Edits to a nanobody against a DUF427 domain-containing protein

The binder covers a surface of loops and adjoining strands, aromatic in part and polar elsewhere, on a DUF427 domain-containing protein from Flavobacteriaceae. The structures and binding effects reported here come from prediction rather than measurement.

Target sequence: MKYRASWNGEILAESSEIKEIEGNKYFPQNSLNKQFFKETETHTTCSWKGKASYFNIDVAGKTNKMAAWYYPNPTPLAKEIKDYVAFWKGVEITEEG

Starting nanobody: QVQLQESGGGLVAAGGSLRLSCAASGNSISIYDVGWYRQAPGKERELVASILTSGRGFYADSVKGRFTISRDNAKNTVYLAMASLKPEDTAVYYCAAELALPPPMRRPGGDEYLYWGQGTQVTVSS

Predicted complex (target, then binder):
């Protein structure tokens, strides 16, 4: 099943290699259109997944702050999603046939 | 806001089994992800299993296939079934609860935002 993440008229990521955890679709790093992603210094922590890092999404001069997250150094329990990227804040996830 | 009490520890021979219980009070366990941690003498505390509100469990490699985490929300209790126990499983076992929030809503920083039980000793003799 292929999924697509979109925002402000652009495709941010598209992949059939999705991991789904807690209702979030996690995209592999190699599926990202990286020109739209900007690293931040914001972090949050989940006890079983580890410390999340965040991207801002920049499309056509507009910024969606902290709209994507990933775990660069997950706990051993969450190693399967290391570096996979999930989205919120109005990023649309659609199933593509 | 949730209080946790572990039970079920004890002395067991290698190859044996135990079931630990983590009984919650003061709030429903159903809204928490719950983890089991262990700390052997002179070692850092380590997370060995976690169970999500959905009932899906995750395990450290050192216990995968031998330990099973489960939850019974009606009894407000989380369990850790431990089988094929080894001397290296000897430790104080703690349960801890964290609200099951999306990552952007999770706490900054470390584990000081977890609700911890007091621990139960598991000793596996060779």
């Amino acid at each position: 099943m292929k999924y697509r993440a979109s925002w402000n008229g652009e495709i941010l990521a598209e992949s059939s290699e999705i991991k789904e955890i807690e209702g979030n679709k996690y995209f592999p790093q190699n599926s990202l259109n990286k020109q739209f992603f900007k690293e931040t210094e914001t972090h949050t922590t989940c006890s079983w997944k580890g410390k999340a890092s965040y991207f801002n999404i920049d499309v056509a001069g507009k910024t969606n702050k902290m709209a994507a997250w990933y775990y660069p150094n997950p706990t051993p329990l969450a190693k399967e999603i290391k570096d996979y990227v999930a989205f919120w804040k109005g990023v649309e996830i659609t199933e593509e046939g | 806001q949730v209080q946790l009490q572990e039970s079920g520890g004890g002395l067991v021979a290698a190859g044996g089994s135990l079931r630990l219980s983590c009984a919650a009070s003061g709030n429903s366990i159903s809204i928490y992800d719950v983890g089991w941690y262990r700390q052997a003498p002179g070692k850092e505390r380590e997370l060995v299993a976690s169970i999500l509100t959905s009932g899906r469990g995750f395990y450290a490699d050192s216990v995968k296939g031998r330990f099973t985490i489960s939850r019974d929300n009606a009894k407000n209790t989380v369990y850790l079934a431990m089988a094929s126990l080894k001397p290296e499983d000897t430790a104080v076992y703690y349960c801890a609860a964290e609200l099951a929030l999306p990552p952007p809503m999770r706490r900054p920083g470390g584990d000081e935002y977890l609700y911890w039980g007091q621990g139960t000793q598991v000793t596996v003799s060779s």

Numbering is sequential along each chain, not an antibody scheme. All edits are in the binder, and each design is made from and compared with the parent sequence, the best one so far.

1. F58L/P104G edits Phe58 in CDR2, which packs on target Trp48 and Leu77, and Pro104 in CDR3, which rests on target Tyr54, Trp69 and Trp88. Predicted affinity turns out lower. The variant has no reliable pose. Glycine removes a ring that both contacts the aromatics and stiffens the loop, a plausible cost, although either edit could be responsible.

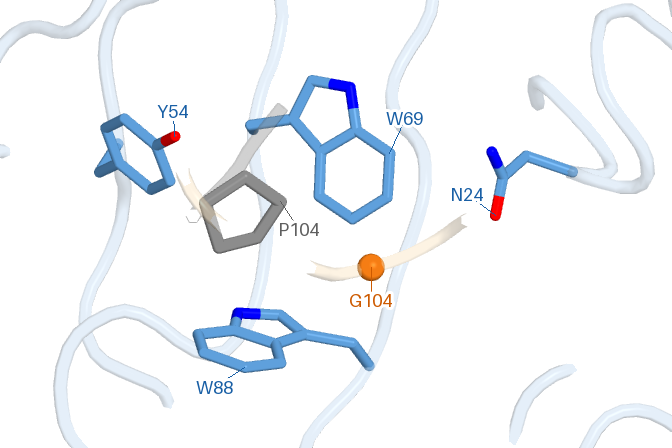
P104G overlaid on the parent pose near Tyr54, Trp69 and Trp88, with the old side chain gray, the new residue orange and the target blue. Here and below, any dashes link polar atoms that lie close in one sampled model; only those that persist from model to model count as bonds in the text.

2. R56Q/P104L replaces the same proline and CDR2 Arg56, which hydrogen-bonds to the backbone of target Glu20. Modelled binding is weaker than that of the parent sequence. No dependable pose emerges. Leucine stays hydrophobic but may fit the aromatics less well than a compact ring; the shorter, neutral glutamine is another suspect.

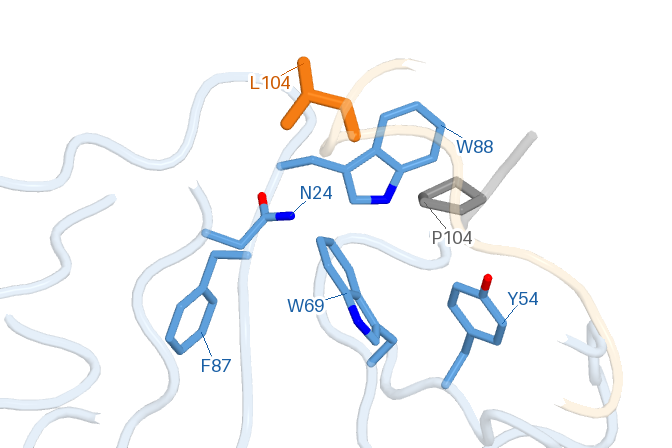
P104L overlaid on the parent pose near target Tyr54, Trp69 and Trp88.

3. R56G/P103G/L114F removes the arginine's side chain and edits CDR3. There Pro103 packs on target Trp69 and makes backbone hydrogen bonds to target Thr44 and Tyr54, while Leu114 lies against target Ser47. In this binder, the combination reduces predicted binding. Its placement is uncertain, and the edits cannot be judged separately.

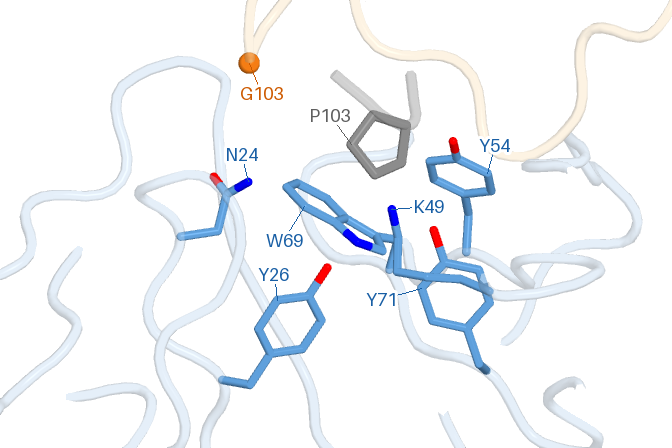
P103G overlaid on the parent pose near target Tyr54 and Trp69.

4. R56K/R107P alters the residue bonded to target Glu20, along with CDR3 Arg107, which grazes target Thr44 and Thr45. In a word, the prediction is worse. The binding geometry is unresolved. Lysine keeps the charge but has less hydrogen-bonding capacity, and proline lacks a backbone NH and restricts the loop; either may matter.

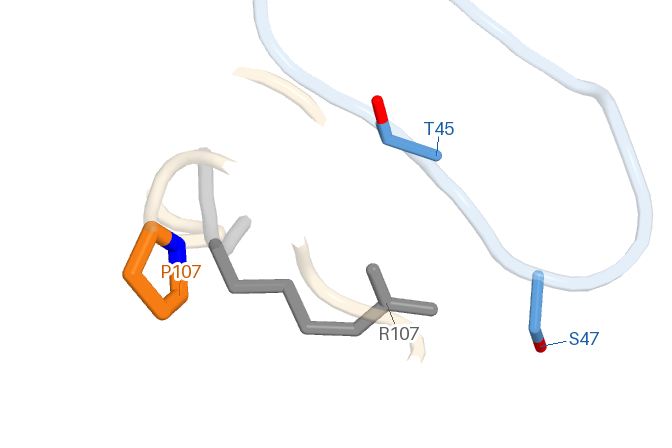
R107P beside target Thr45 and Ser47.

5. P104R/L114V changes the proline on the target's aromatic cluster and the leucine against target Ser47. Computed affinity comes out lower. No pose can be trusted. A long, charged arginine seems ill suited to the cluster, though the shorter valine could also lose packing.

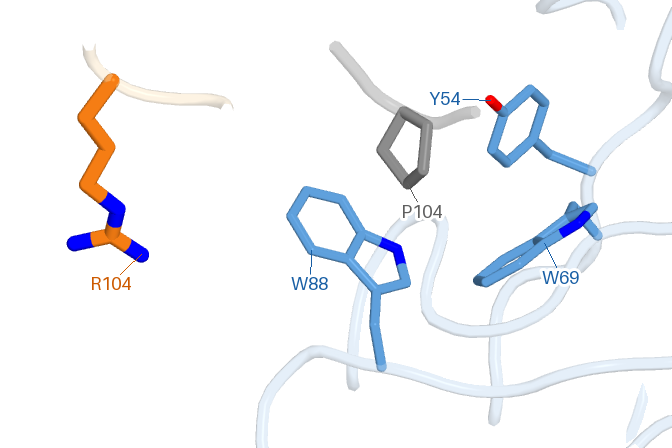
P104R overlaid on the parent pose near target Tyr54, Trp69 and Trp88.

6. F58Y adds a hydroxyl to the ring that packs on target Trp48 and Leu77. The variant is predicted to bind more weakly than the parent sequence. With no reliable pose, the contacts do not explain the cost of so conservative an edit.

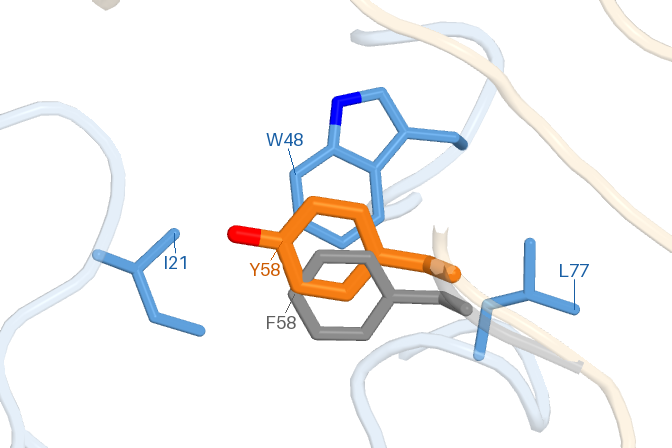
F58Y beside target Ile21, Trp48 and Leu77.

7. P103G alone replaces the proline that contacts target Thr44, Tyr54 and Trp69. The edit boosts predicted binding, and this design becomes the parent sequence. Gly103 only brushes target Trp88, but its neighbours gain contacts: the Pro104 backbone bonds to target Thr44, Met105 packs on target Trp88, and Arg106 on target Thr45. Glycine's flexibility probably lets the loop settle differently. The loss in design 3 thus likely involves the accompanying edits.

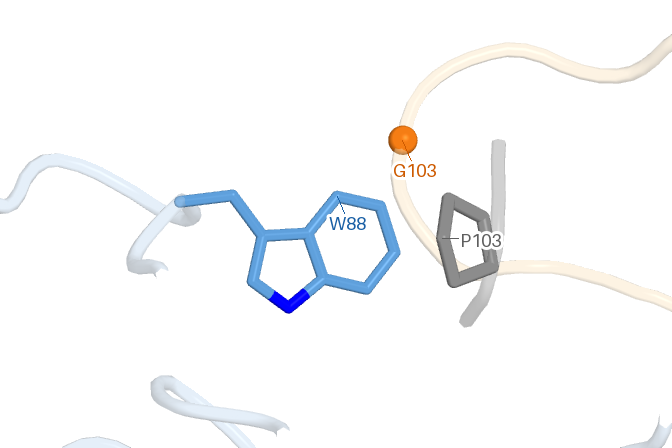
P103G near target Trp88, with the old binder overlaid on the new pose.

8. F58Q/E98S/P104I edits Phe58, on target Trp48 and Leu77; Pro104, on the aromatic cluster; and CDR3 Glu98, which packs on target Cys46 and Ser47 and hydrogen-bonds to the latter's side chain and backbone. The prediction, in short, is far worse. No credible pose remains. Polar glutamine on a hydrophobic patch, a serine perhaps too short for the glutamate's bonds, and a branched isoleucine in place of proline may all contribute.

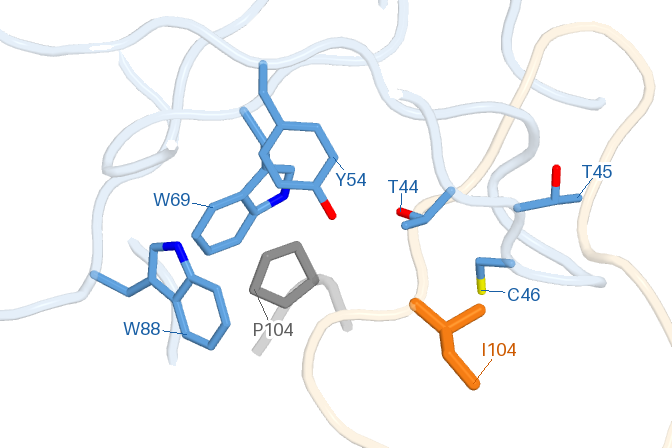
P104I overlaid on the parent pose near target Thr44, Tyr54, Trp69 and Trp88.

9. F58L alone puts an aliphatic side chain in place of the ring on target Trp48 and Leu77. Predicted affinity turns out about the same, so the parent sequence stays. Leu58 keeps both partners, although binder Ser50 loses its packing on target Trp48 and Leu52 its packing on target Glu22. Hydrophobic bulk appears sufficient here, which casts suspicion on P104G in design 1, albeit in a different parent sequence.

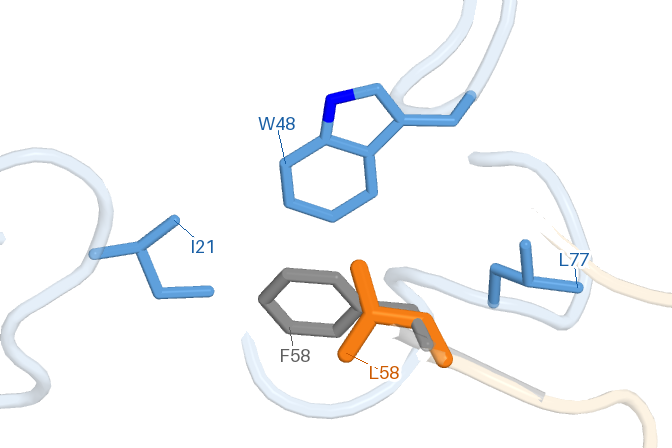
F58L beside target Ile21, Trp48 and Leu77.

10. R56L/P102L edits Arg56, now only skimming target Glu20 and Ile21, and CDR3 Pro102, at the edge of target Trp88. Modelled binding is much weaker than that of the parent sequence. The pose is indeterminate. Such light contacts do not explain the drop, which could reflect lost loop rigidity or lost positive charge.

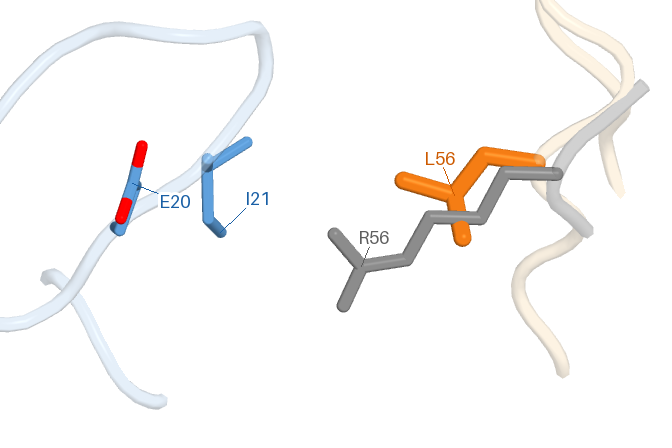
R56L overlaid on the parent pose near target Glu20 and Ile21.

11. L52T/S54D changes CDR2 Leu52, which packs on target Glu22 and Trp48, and Ser54, which has no lasting target contact. The pair raises predicted binding and is carried forward. Thr52 keeps both partners, and Asp54 stays clear of the target. Binder Asp33 gains packing and a hydrogen bond with target Trp48, while Arg56 recovers its bond to target Glu20. The smaller threonine may allow a closer approach, but neither edit is tested alone.

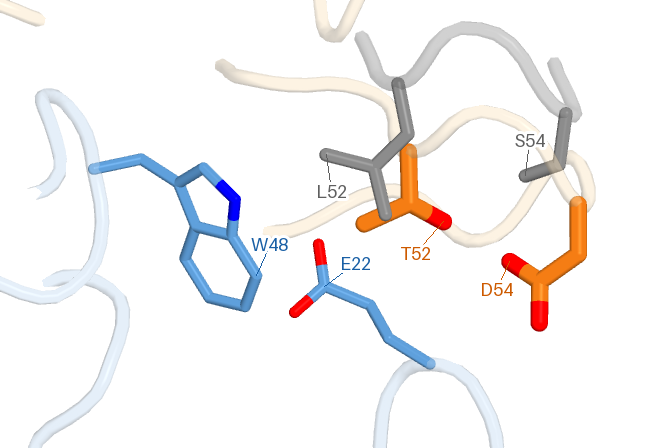
L52T/S54D with target Glu22 and Trp48.

12. G103S/R106K edits CDR3 Gly103, marginally in contact with target Asn24, Trp69 and Trp88, and Arg106, which now just reaches target Thr44. Put briefly, the prediction is far worse. The binder cannot be placed reliably. Serine may restrict a backbone that needs glycine's freedom, but its effect is confounded with the lysine's.

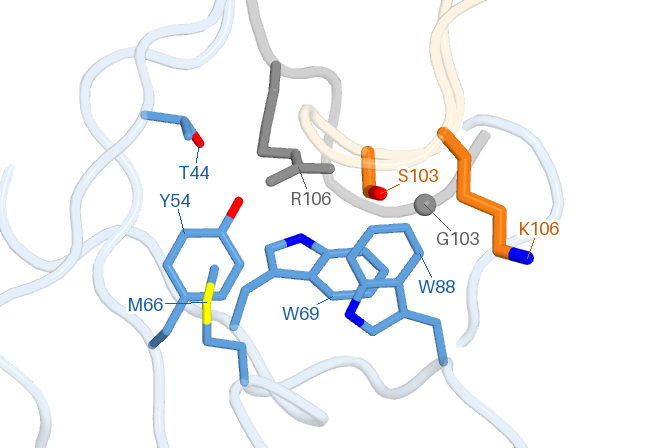
G103S/R106K overlaid on the parent pose near target Thr44, Tyr54, Trp69 and Trp88.

13. R106K alone keeps the positive charge of the residue grazing target Thr44. Computed affinity comes out much lower. Again there is no dependable pose, and this edit could by itself account for design 12. The slight contact offers no explanation; the guanidinium group may help shape the loop.

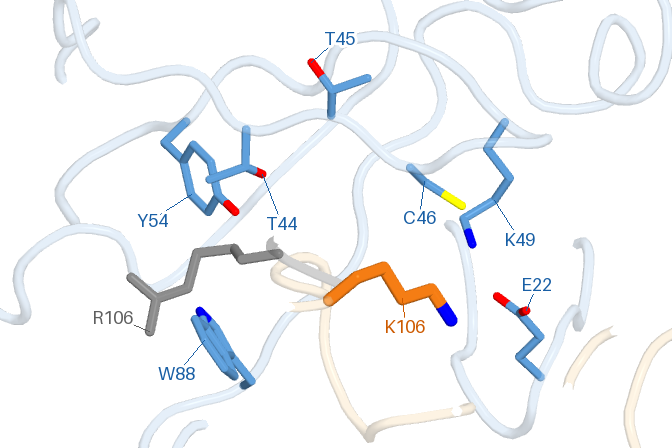
R106K near target Thr44, Thr45 and Cys46.

14. D111T removes a negative charge from a CDR3 residue with no persistent target contact. The variant is expected to bind far more weakly than the parent sequence. Its pose is unresolved and interface contacts give no reason, so a role for Asp111 in organizing CDR3 is only a conjecture.

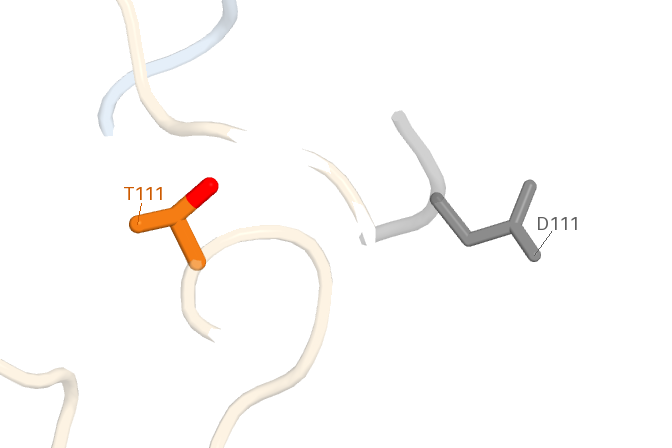
D111T overlaid on the parent pose, with no target residue close enough to draw.

15. G103N/P104Y enlarges the glycine bordering the target's aromatic cluster and the proline packed on it. In this binder, the pair sharply reduces predicted binding. No convincing pose is found. Tyrosine can stack on aromatics, but these larger residues may crowd the site or reshape the loop.

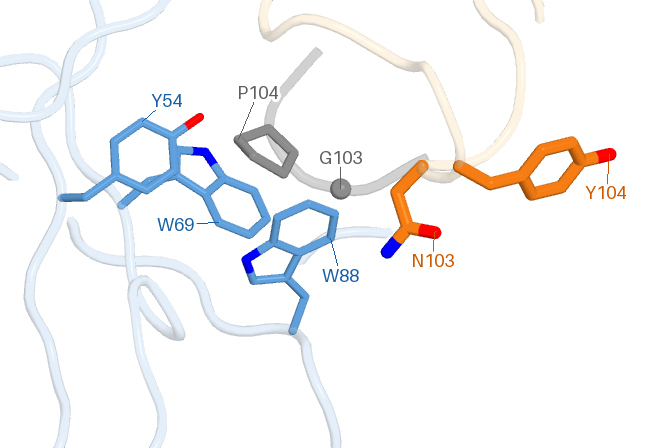
G103N/P104Y overlaid on the parent pose near target Tyr54, Trp69 and Trp88.

16. R56K/F58L/M105P edits Arg56, which bonds to target Glu20 and forms a salt bridge with target Glu80; Phe58, now on target Ile21, Trp48 and Leu77; and CDR3 Met105, which brushes target Thr44. In sum, the prediction is worse. Lys56 loses both polar interactions, and Leu58 loses Ile21. Pro105 packs on target Thr44, Thr45, Cys46 and Ala52 and bonds through its backbone to Thr44 and Tyr54, while binder Arg107 gains a backbone bond with Thr45. The CDR2 losses may outweigh these gains.

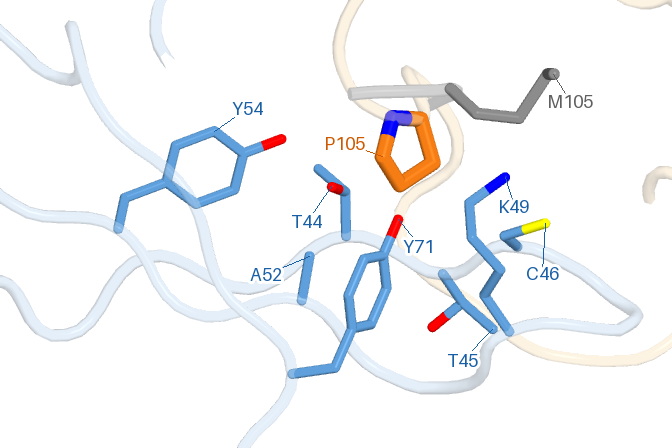
M105P near target Thr44, Thr45, Cys46, Ala52 and Tyr54.

17. D33N/F58Y/A100Y edits CDR1 Asp33, which contacts target Trp48 but sits near the like-charged target Glu22; Phe58, on target Ile21, Trp48 and Leu77; and CDR3 Ala100, which lacks a stable contact. Predicted affinity turns out higher, and the edits are kept. Asn33 gives up Trp48 and hydrogen-bonds to Glu22, Tyr100 packs on Glu22, and Tyr58 keeps the phenylalanine's partners. Binder Arg56 loses its salt bridge, while Lys64 no longer lies near the like-charged target Lys79. Replacing repulsion with contact at Glu22 is a plausible cause, though no edit is isolated. Given design 6, Tyr58 may be merely tolerated in this setting.

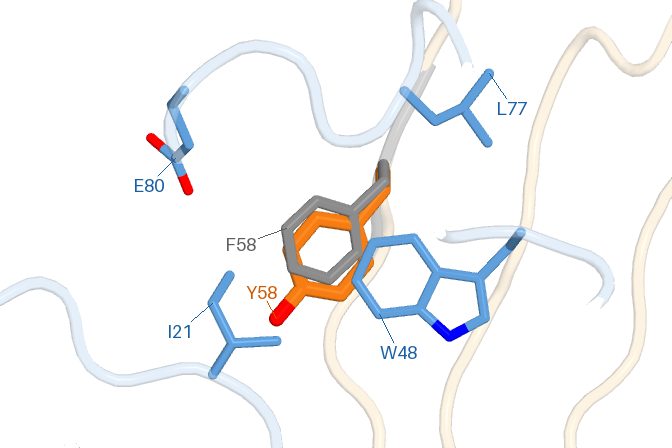
F58Y beside target Ile21, Trp48, Leu77 and Glu80.

Design 17 is the best overall. It carries D33N/L52T/S54D/F58Y/A100Y/P103G and is predicted to bind far better than the starting nanobody, with a confidently modelled interface.

Final sequence: QVQLQESGGGLVAAGGSLRLSCAASGNSISIYNVGWYRQAPGKERELVASITTDGRGYYADSVKGRFTISRDNAKNTVYLAMASLKPEDTAVYYCAAELYLPGPMRRPGGDEYLYWGQGTQVTVSS

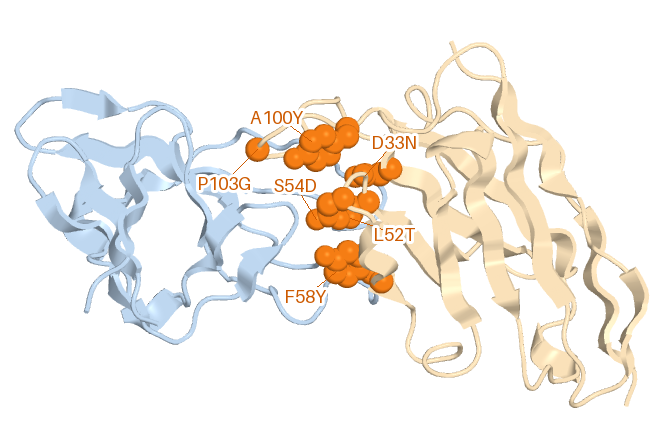
The final complex, with the target pale blue, the binder pale orange and side chains that differ from the start as orange spheres.

The predictions favor a binder that covers both hydrophobic patches of this target. Target Tyr54, Trp69 and Trp88 take the compact ring of binder Pro104, best preceded by a flexible Gly103. Target Trp48 is covered by binder Leu47, Ser50, Thr52 and Tyr58, the last also reaching target Ile21 and Leu77. Position 58 suits a sizeable, largely hydrophobic side chain, with tyrosine's value depending on context. Target Glu22 appears to prefer neutral partners, here Asn33 and Tyr100. The polar anchors are binder Glu98 on target Ser47, Asp61 paired with target Lys79, and the Arg107 backbone on target Thr45.

The predictions argue against an acidic residue facing target Glu22 and against replacing binder Pro104 or Arg56, although all of that evidence comes from combined edits. They argue more directly against R106K and D111T, each costly on its own despite little or no contact with the target.